The target was a DUF3168 domain-containing protein from Methylosinus.

Target sequence: MSPFEALRNAIIAALQGNADIAAIVEAKIYDEIPRDARGDPSDAIAPYIYLGVLEWRRAEIGCHRSYDVSLAIHAVSTGFGRADIWRLHDAIVPALDLAELTLAGGHAATPLRCTAGGDTPALAAPKEVTVLLQTLLSDANP

Starting binder sequence: SPDFSDDDVEKLAAYLMEMYGSGEKQFERLFRIAKKFFETVQGRPLDEADFRRRFDRAFRRLRAQ

Modelled complex:
């Protein structure tokens, strides 16, 4: 399994295992934005969390196969105002910041850091908040 | 000998101290994170006493800056 896939799967599992998050989104945590039959983001299943872009660059630490990785977490709500998305943000940050993940395939990630966050301006529902993560990832496959 | 240099240990220590804190109370946590990181890179266990000595040197050097 790719270290990047293992990282994404471990992040989803960490979010799924958090009771405060489950109280808001239940099991609705996705690897990509959910879409309806028309190809539009699926408002009917809000609130939900989805993983955004993963970007990596080679870390210059160790002999090979280590990566400086950033990843976005997005939370979506159709509620009025911004209170729901900030409530989601406040559940996500404690669940992920400093989290020590166990990755499949023997790969390793340094404890996650929540490095930034913000909501997006929206003229209408749904509202979205983003949390940015950073970690240093080591690939166990020589 | 390990597939990483003392410079690599210092780079990782600097990263960890910046991200997670540089106080003396953090040493044991950061040491175990760093050990796991380099064991993963090498695909084999590190000698704990030897790596602790190398990481401790890096940690103390960085704190003195």
């Amino acid at each position: 399994m790719s270290p990047f896939e293992a990282l994404r799967n471990a992040i989803i599992a960490a979010l799924q295992g958090n009771a405060d998050i489950a109280a808001i989104v239940e099991a609705k945590i996705y690897d990509e934005i959910p879409r309806d039959a028309r190809g539009d983001p699926s408002d009917a299943i809000a609130p939900y969390i989805y993983l955004g872009v993963l970007e990596w660059r080679r870390a210059e630490i160790g002999c090979h196969r280590s990566y400086d990785v950033s990843l976005a977490i997005h939370a979506v709500s159709t509620g009025f105002g911004r209170a729901d998305i900030w409530r989601l943000h406040d559940a996500i940050v404690p669940a992920l910041d400093l989290a020590e993940l166990t990755l499949a395939g023997g790969h390793a990630a340094t404890p996650l850091r929540c490095t930034a966050g913000g909501d997006t301006p929206a003229l209408a529902a749904p509202k979205e908040v983003t949390v940015l993560l950073q970690t240093l990832l080591s690939d166990a496959n020589p | 000998s390990p597939d990483f240099s003392d410079d690599d240990v210092e780079k990782l220590a600097a990263y960890l101290m910046e991200m997670y804190g540089s106080g003396e109370k953090q040493f044991e946590r950061l040491f175990r994170i760093a050990k796991k990181f380099f064991e993963t890179v090498q695909g084999r266990p590190l000698d704990e006493a030897d790596f602790r000595r190398r990481f401790d040197r890096a940690f103390r050097r960085l704190r003195a800056q």

All structures and binding outcomes described here were predicted by computation, and none was measured in an assay.

The first variant carried Gln42→Leu in the binder's second helix, where the glutamine had no steady contact with the target. It was a better predicted binder than the starting design and became the running best. Leu42 only grazed target His64, but elsewhere binder Lys36 gained a salt bridge to target Glu100, and binder Met19 and Phe37 reached target Gln134 and Ala108, respectively. Binder Thr40 lost target His107. The gain may have come from a small adjustment of the whole interface.

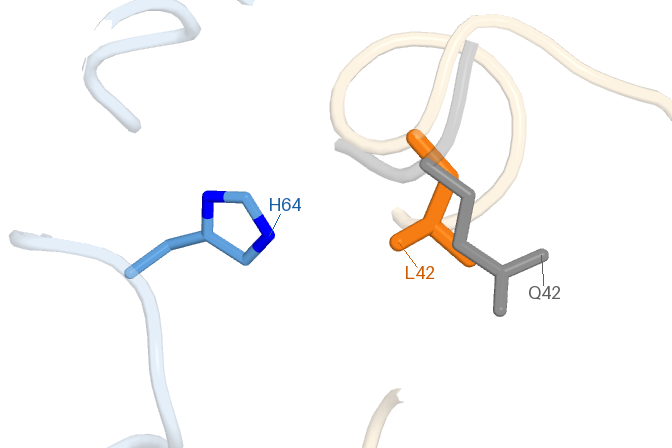
Gln42→Leu near target His64, with the old binder laid onto the new pose, the old side chain in gray, the new one in orange and target residues in blue. Each close-up shows one of several predicted models, with close polar atoms joined by dashes; some don't hold up in repeat predictions, and the text doesn't count them.

Lys11→Met, in the first helix, replaced a lysine that lay against target Ile61 and hydrogen-bonded to the backbone of target Glu60. The result was a poorer predicted binder. Methionine touched both residues but could not form that bond. Losing a polar, positively charged tip beside an acidic residue may have been the cost.

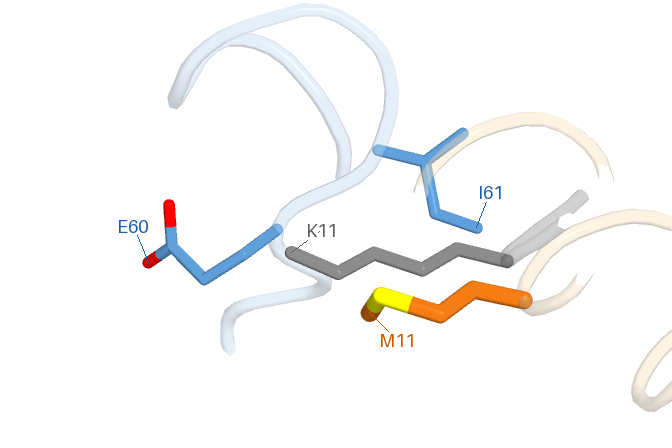
Lys11→Met with target Glu60 and Ile61.

Glu18→Arg reversed the charge at a first-helix position with no lasting target contact. This gave a better predicted binder, which took over as the running best. Arg18 approached target Asp68 only lightly, so the likely benefit was electrostatic, with a positive side chain replacing a negative one near a carboxylate.

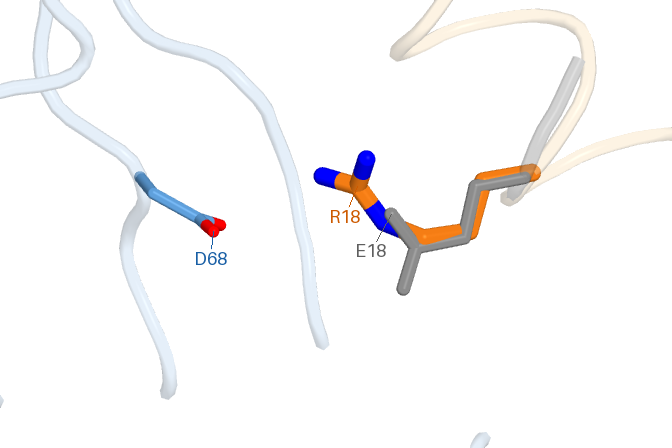
Glu18→Arg with target Asp68.

Leu12→Ala shortened a first-helix side chain that rested on target Ile61. The variant was a poorer predicted binder. Ala12 scarcely reached Ile61, while binder Phe37 exchanged target Ala108 and Thr110 for Ile61 and Ser66, and the salt bridge from binder Lys36 disappeared. Removing nonpolar bulk probably left a gap that the second helix could not make up for.

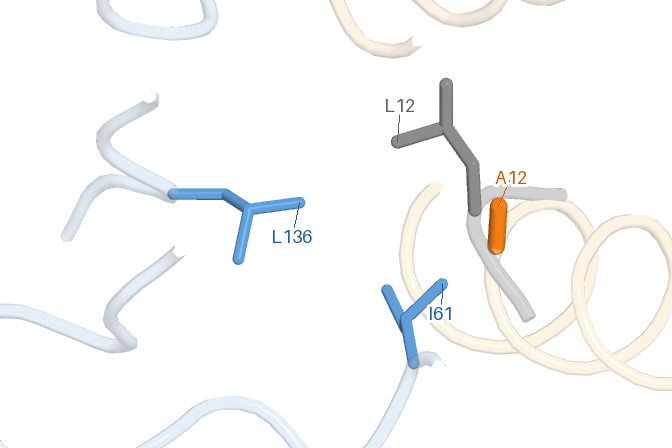
Leu12→Ala with target Ile61 and Leu136.

Leu16→Ile altered the branching of a first-helix residue that just brushed target Thr110. Predicted binding was essentially unchanged, and the substitution was not kept. Ile16 had no steady target contact, which suggested that the light touch on Thr110 had contributed little.

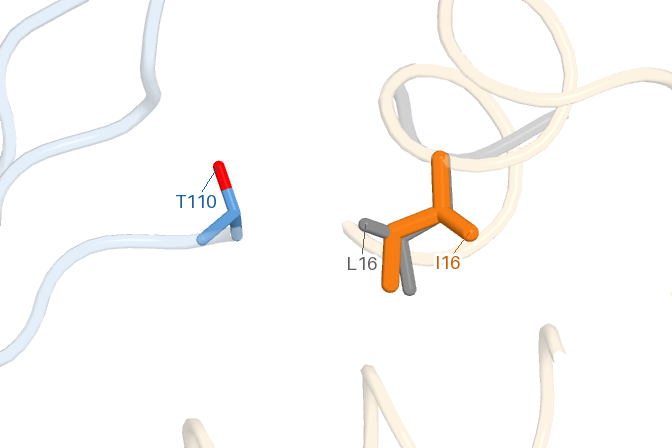
Leu16→Ile with target Thr110.

Leu12→Asn and Leu42→Asp were introduced together, replacing the leucine that lay on target Ile61 and the one that grazed target His64. The pair produced a far poorer predicted binder. Asn12 made only marginal contact with target Ile61 and Leu136, and Asp42 made no steady contact. Binder Lys11 lost its hydrogen bond and Lys36 its salt bridge. A polar amide was probably ill suited to the nonpolar surface at Ile61, although its effect could not be separated from that of the aspartate.

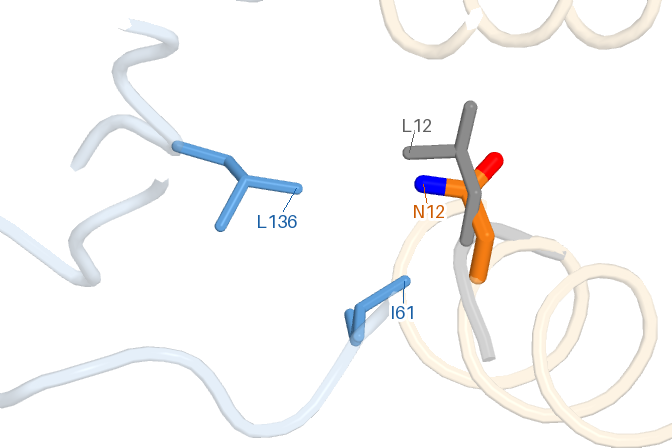
Leu12→Asn with target Ile61 and Leu136.

Asp8→His changed a first-helix residue that sat against target Gly62 and hydrogen-bonded to its backbone. A better predicted binder resulted and was adopted as the running best. His8 stayed against Gly62 without the hydrogen bond, and binder Lys11 also lost its bond to target Glu60, which was evidently dispensable here. Meanwhile, binder Arg29 reached target Leu98, and binder Val41 reached target Ala108 and Ser138. A ring may have covered the exposed glycine backbone better than a carboxylate, while also removing negative charge near Glu60.

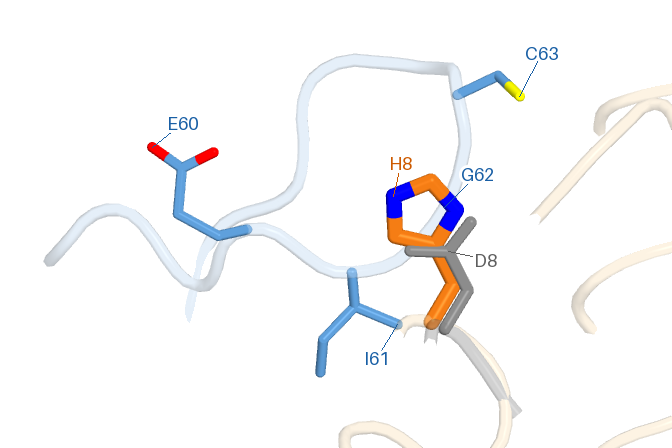
Asp8→His with target Glu60, Ile61, Gly62 and Cys63.

Phe38→Thr removed a second-helix aromatic ring that was in slight contact with target Gly62. This variant was a poorer predicted binder than the running best. Thr38 did not engage the target, and binder Val41 lost target Ala108 and Ser138. The phenylalanine may have mattered more for supporting the helix beside the target loop than its own light contact implied.

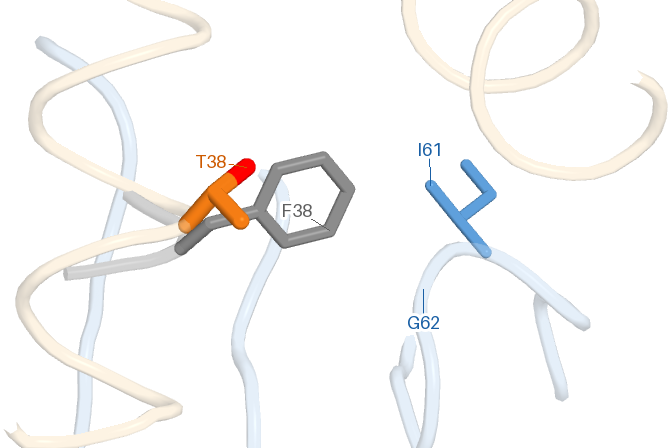
Phe38→Thr with target Ile61 and Gly62.

The next variant combined Lys11→Gly with Leu12→Lys. The original lysine lightly touched target Glu60 and Ile61, and the leucine leaned on Ile61. It was a far poorer predicted binder, and the complex could not be modelled reliably enough to assign new contacts. Glycine tends to destabilize helices, and lysine at position 12 would have brought charge to a nonpolar patch. Either or both could have been responsible.

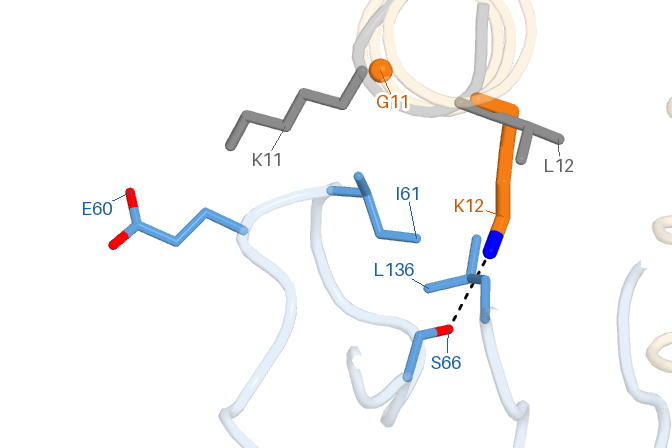
Leu12→Lys and Lys11→Gly with target Glu60, Ile61, Ser66 and Leu136.

Asp3→Leu lay in the binder's N-terminal loop, where the aspartate skimmed target Cys63. The variant was an equivalent predicted binder and was set aside. Leu3 touched Cys63 just as lightly, and binder Val41 lost target Ala108 at no evident cost. The position seemed too peripheral for a nonpolar side chain to help.

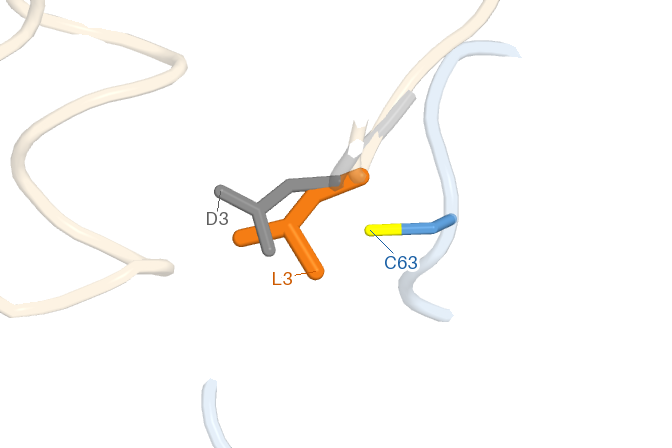
Asp3→Leu with target Cys63.

Phe38→Met returned to the second-helix ring that grazed target Gly62, this time with a flexible nonpolar replacement. It yielded a poorer predicted binder. Met38 held no steady target contact, binder Val41 again lost target Ala108 and Ser138, and binder Arg29 lost target Leu98. Together with the threonine result, this suggested that the size and rigidity of the ring mattered, beyond nonpolar character alone.

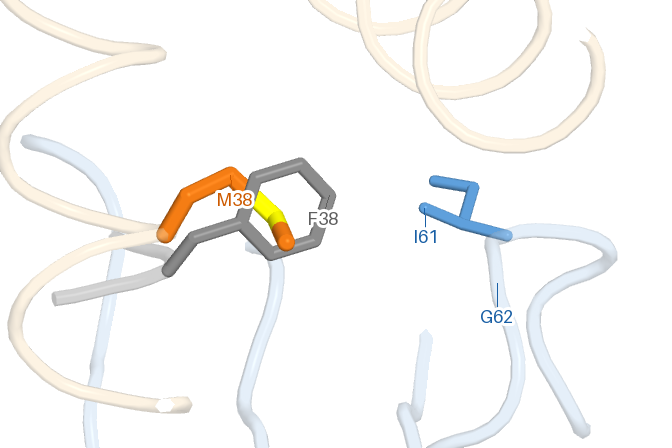
Phe38→Met with target Ile61 and Gly62.

Tyr15→Ile replaced a first-helix tyrosine that both lay against target Leu136 and hydrogen-bonded to its backbone. The outcome was a poorer predicted binder. Ile15 contacted target Ile61 and Leu136 but could not supply the bond. Binder Leu12 lost Ile61 and binder Val41 lost target Ala108 and Ser138, although binder Met19 and Tyr20 gained some packing. Tyrosine probably suited this strand because it offered both a broad nonpolar face and a hydroxyl for the backbone.

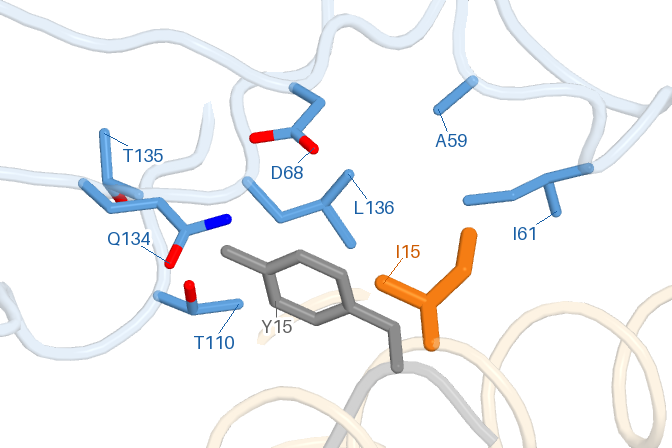
Tyr15→Ile among target Ala59, Ile61, Asp68, Thr110, Gln134, Thr135 and Leu136.

Asp3→Trp put a much larger residue at the loop position that skimmed target Cys63. The variant was neither a better nor a poorer predicted binder, and the aspartate stayed. Trp3 remained in only glancing contact with Cys63, and binder Val41 lost target Ala108, as it had with leucine. Side-chain identity appeared to matter little here.

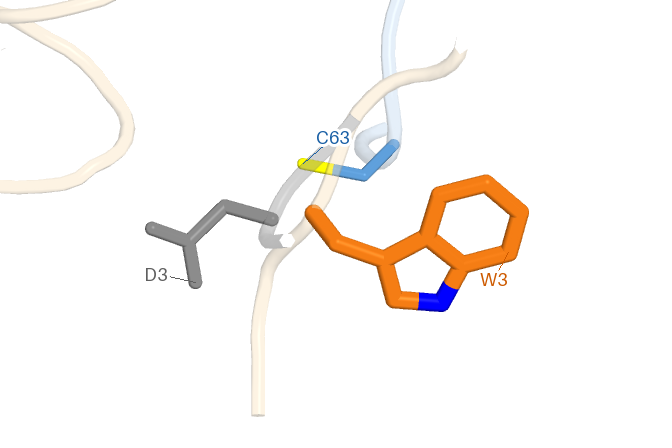
Asp3→Trp with target Cys63.

Leu12→Phe enlarged the first-helix residue resting on target Ile61. Predicted binding stayed about level, so leucine was retained. Phe12 extended to target Thr110 and Leu136 as well as Ile61, and binder Phe37 reached target Ala109. However, binder Met19 lost its backbone hydrogen bond to target Arg113 and its contact with target Gln134, and binder Arg29 lost target Leu98. The site seemed to accept a larger nonpolar group, with gains and losses roughly cancelling.

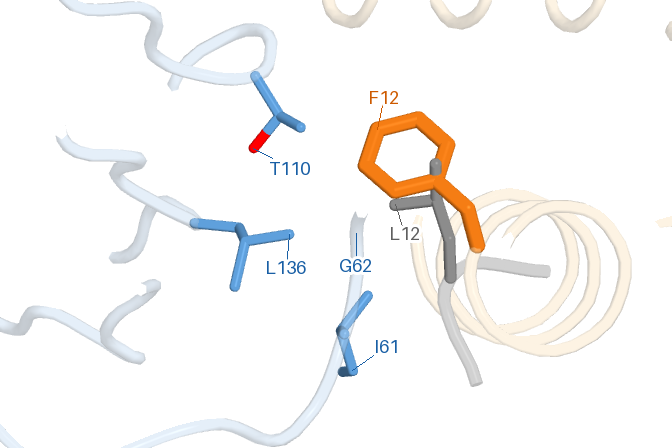
Leu12→Phe with target Ile61, Gly62, Thr110 and Leu136.

Phe4→Pro, in the N-terminal loop, was paired with Glu10→Leu in the first helix. Phe4 had brushed target Gly62 and Cys63, whereas Glu10 had no steady target contact. The double variant was a better predicted binder and became the running best. Neither new residue engaged the target, but binder Ser1 gained a hydrogen bond to target His64, Pro2 settled against target Cys63, and His8 hydrogen-bonded to the backbone of target Gly62. Proline may have stiffened the loop in a useful shape, and leucine may have favored the helix or helped by removing negative charge. Neither was tested alone.

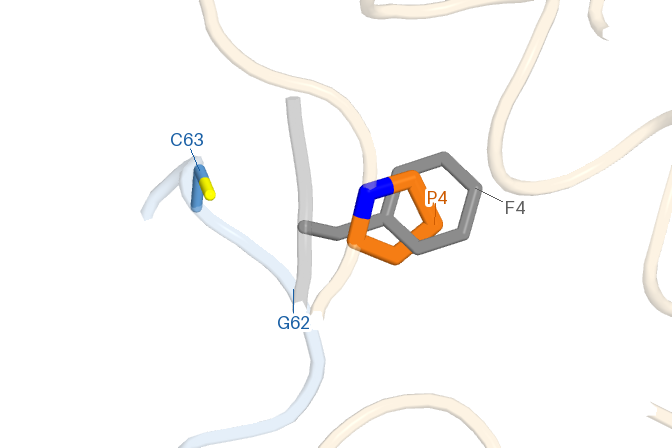
Phe4→Pro with target Gly62 and Cys63.

Tyr20→Asn shortened a first-helix residue that lay against target Leu98, Pro111 and Arg113, and hydrogen-bonded to target Thr110 and the backbone of Pro111. The substitution made a poorer predicted binder. Asn20 was left with faint contacts to Leu98 and Arg113, and binder His8 lost its hydrogen bond, though binder Leu16 gained packing with Thr110. Asparagine was probably too short to fill the site or reach the tyrosine's polar partners.

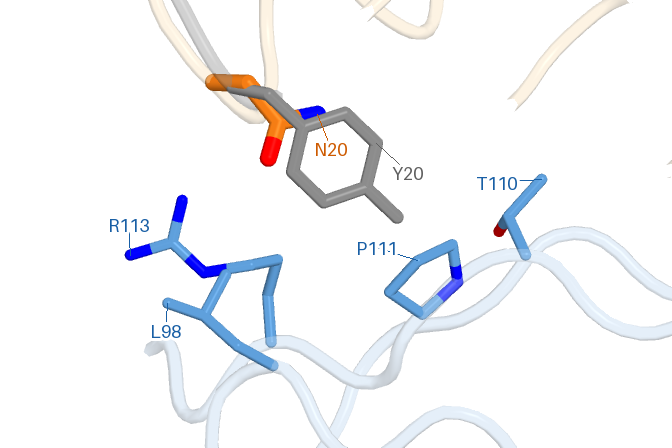
Tyr20→Asn with target Leu98, Thr110, Pro111 and Arg113.

Val41→Thr introduced a hydroxyl into a second-helix residue nestled among target His64, His107, Ser138 and Ala140. The variant was a comparable predicted binder and was not carried forward. Thr41 kept those contacts and added a hydrogen bond to Ser138 and another, involving backbone, to His64. The new bonds may only have repaid the cost of stripping water from the hydroxyl.

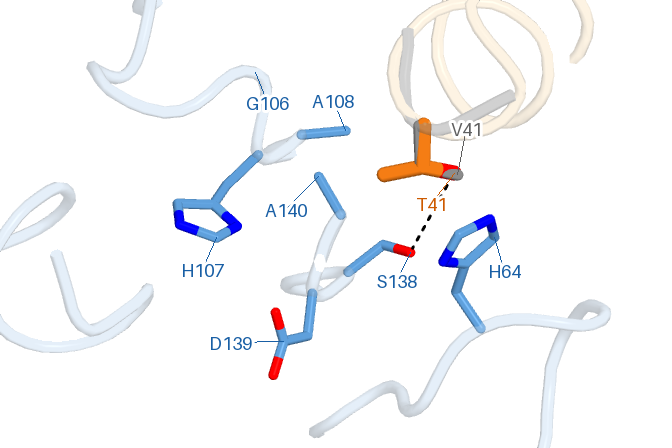
Val41→Thr among target His64, Gly106, His107, Ala108, Ser138, Asp139 and Ala140.

Phe37→Tyr and Val41→Ile were combined in the second helix. Phe37 had covered target Ala108, Thr110, Leu136, Leu137 and Ser138, and Val41 had contacted target His64, His107, Ser138 and Ala140. Together they gave a poorer predicted binder. Tyr37 lost Leu137 but kept the other partners, while Ile41 added Ala108. These small changes did not clearly explain the result. Crowding or an unpaired hydroxyl was possible, but neither substitution could be singled out.

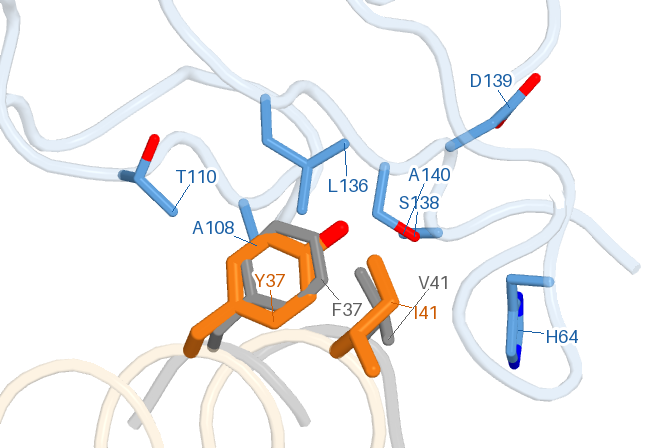
Phe37→Tyr and Val41→Ile with target His64, Ala108, Thr110, Leu136, Ser138, Asp139 and Ala140.

The best design overall carried Phe4→Pro, Asp8→His, Glu10→Leu, Glu18→Arg and Gln42→Leu. It was a far better predicted binder than the starting design, and its interface was modelled with confidence.

Final binder sequence: SPDPSDDHVLKLAAYLMRMYGSGEKQFERLFRIAKKFFETVLGRPLDEADFRRRFDRAFRRLRAQ

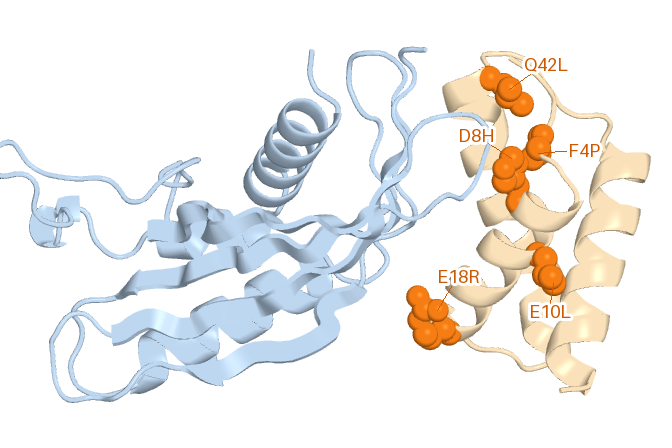
The final complex, with the target in pale blue, the binder in pale orange and the side chains that differ from the start as orange spheres.

For this target, the predictions favored a nonpolar core with hydrogen-bonding aromatic residues alongside it. Target Ile61 was best served by leucine or phenylalanine at binder position 12, with Lys11 and Phe38 nearby. Binder Tyr15 and Tyr20 each combined packing with hydrogen bonding, the former at target Leu136 and the latter around target Thr110 and Pro111. Binder Phe37 covered the surface from target Ala108 and Thr110 to the Leu136–Ser138 strand, and a small branched residue, valine or threonine, suited position 41. Binder Met19 against target Arg113 and Gln134, and the salt bridge from binder Lys36 to target Glu100, also featured in the final model but were not tested by substitution.

The predicted gains arose around this core. They came with histidine at binder position 8 over target Gly62, arginine at 18 near target Asp68, leucine at 42, and the pairing of Pro4 with Leu10. Positions 3 and 16 tolerated the replacements tried. The predictions argued against shrinking Leu12, replacing the rings of Tyr15, Tyr20 or Phe38, exchanging Lys11 for methionine, or enlarging positions 37 and 41 together. The largest predicted losses came from the double variants that placed a polar or charged residue at position 12.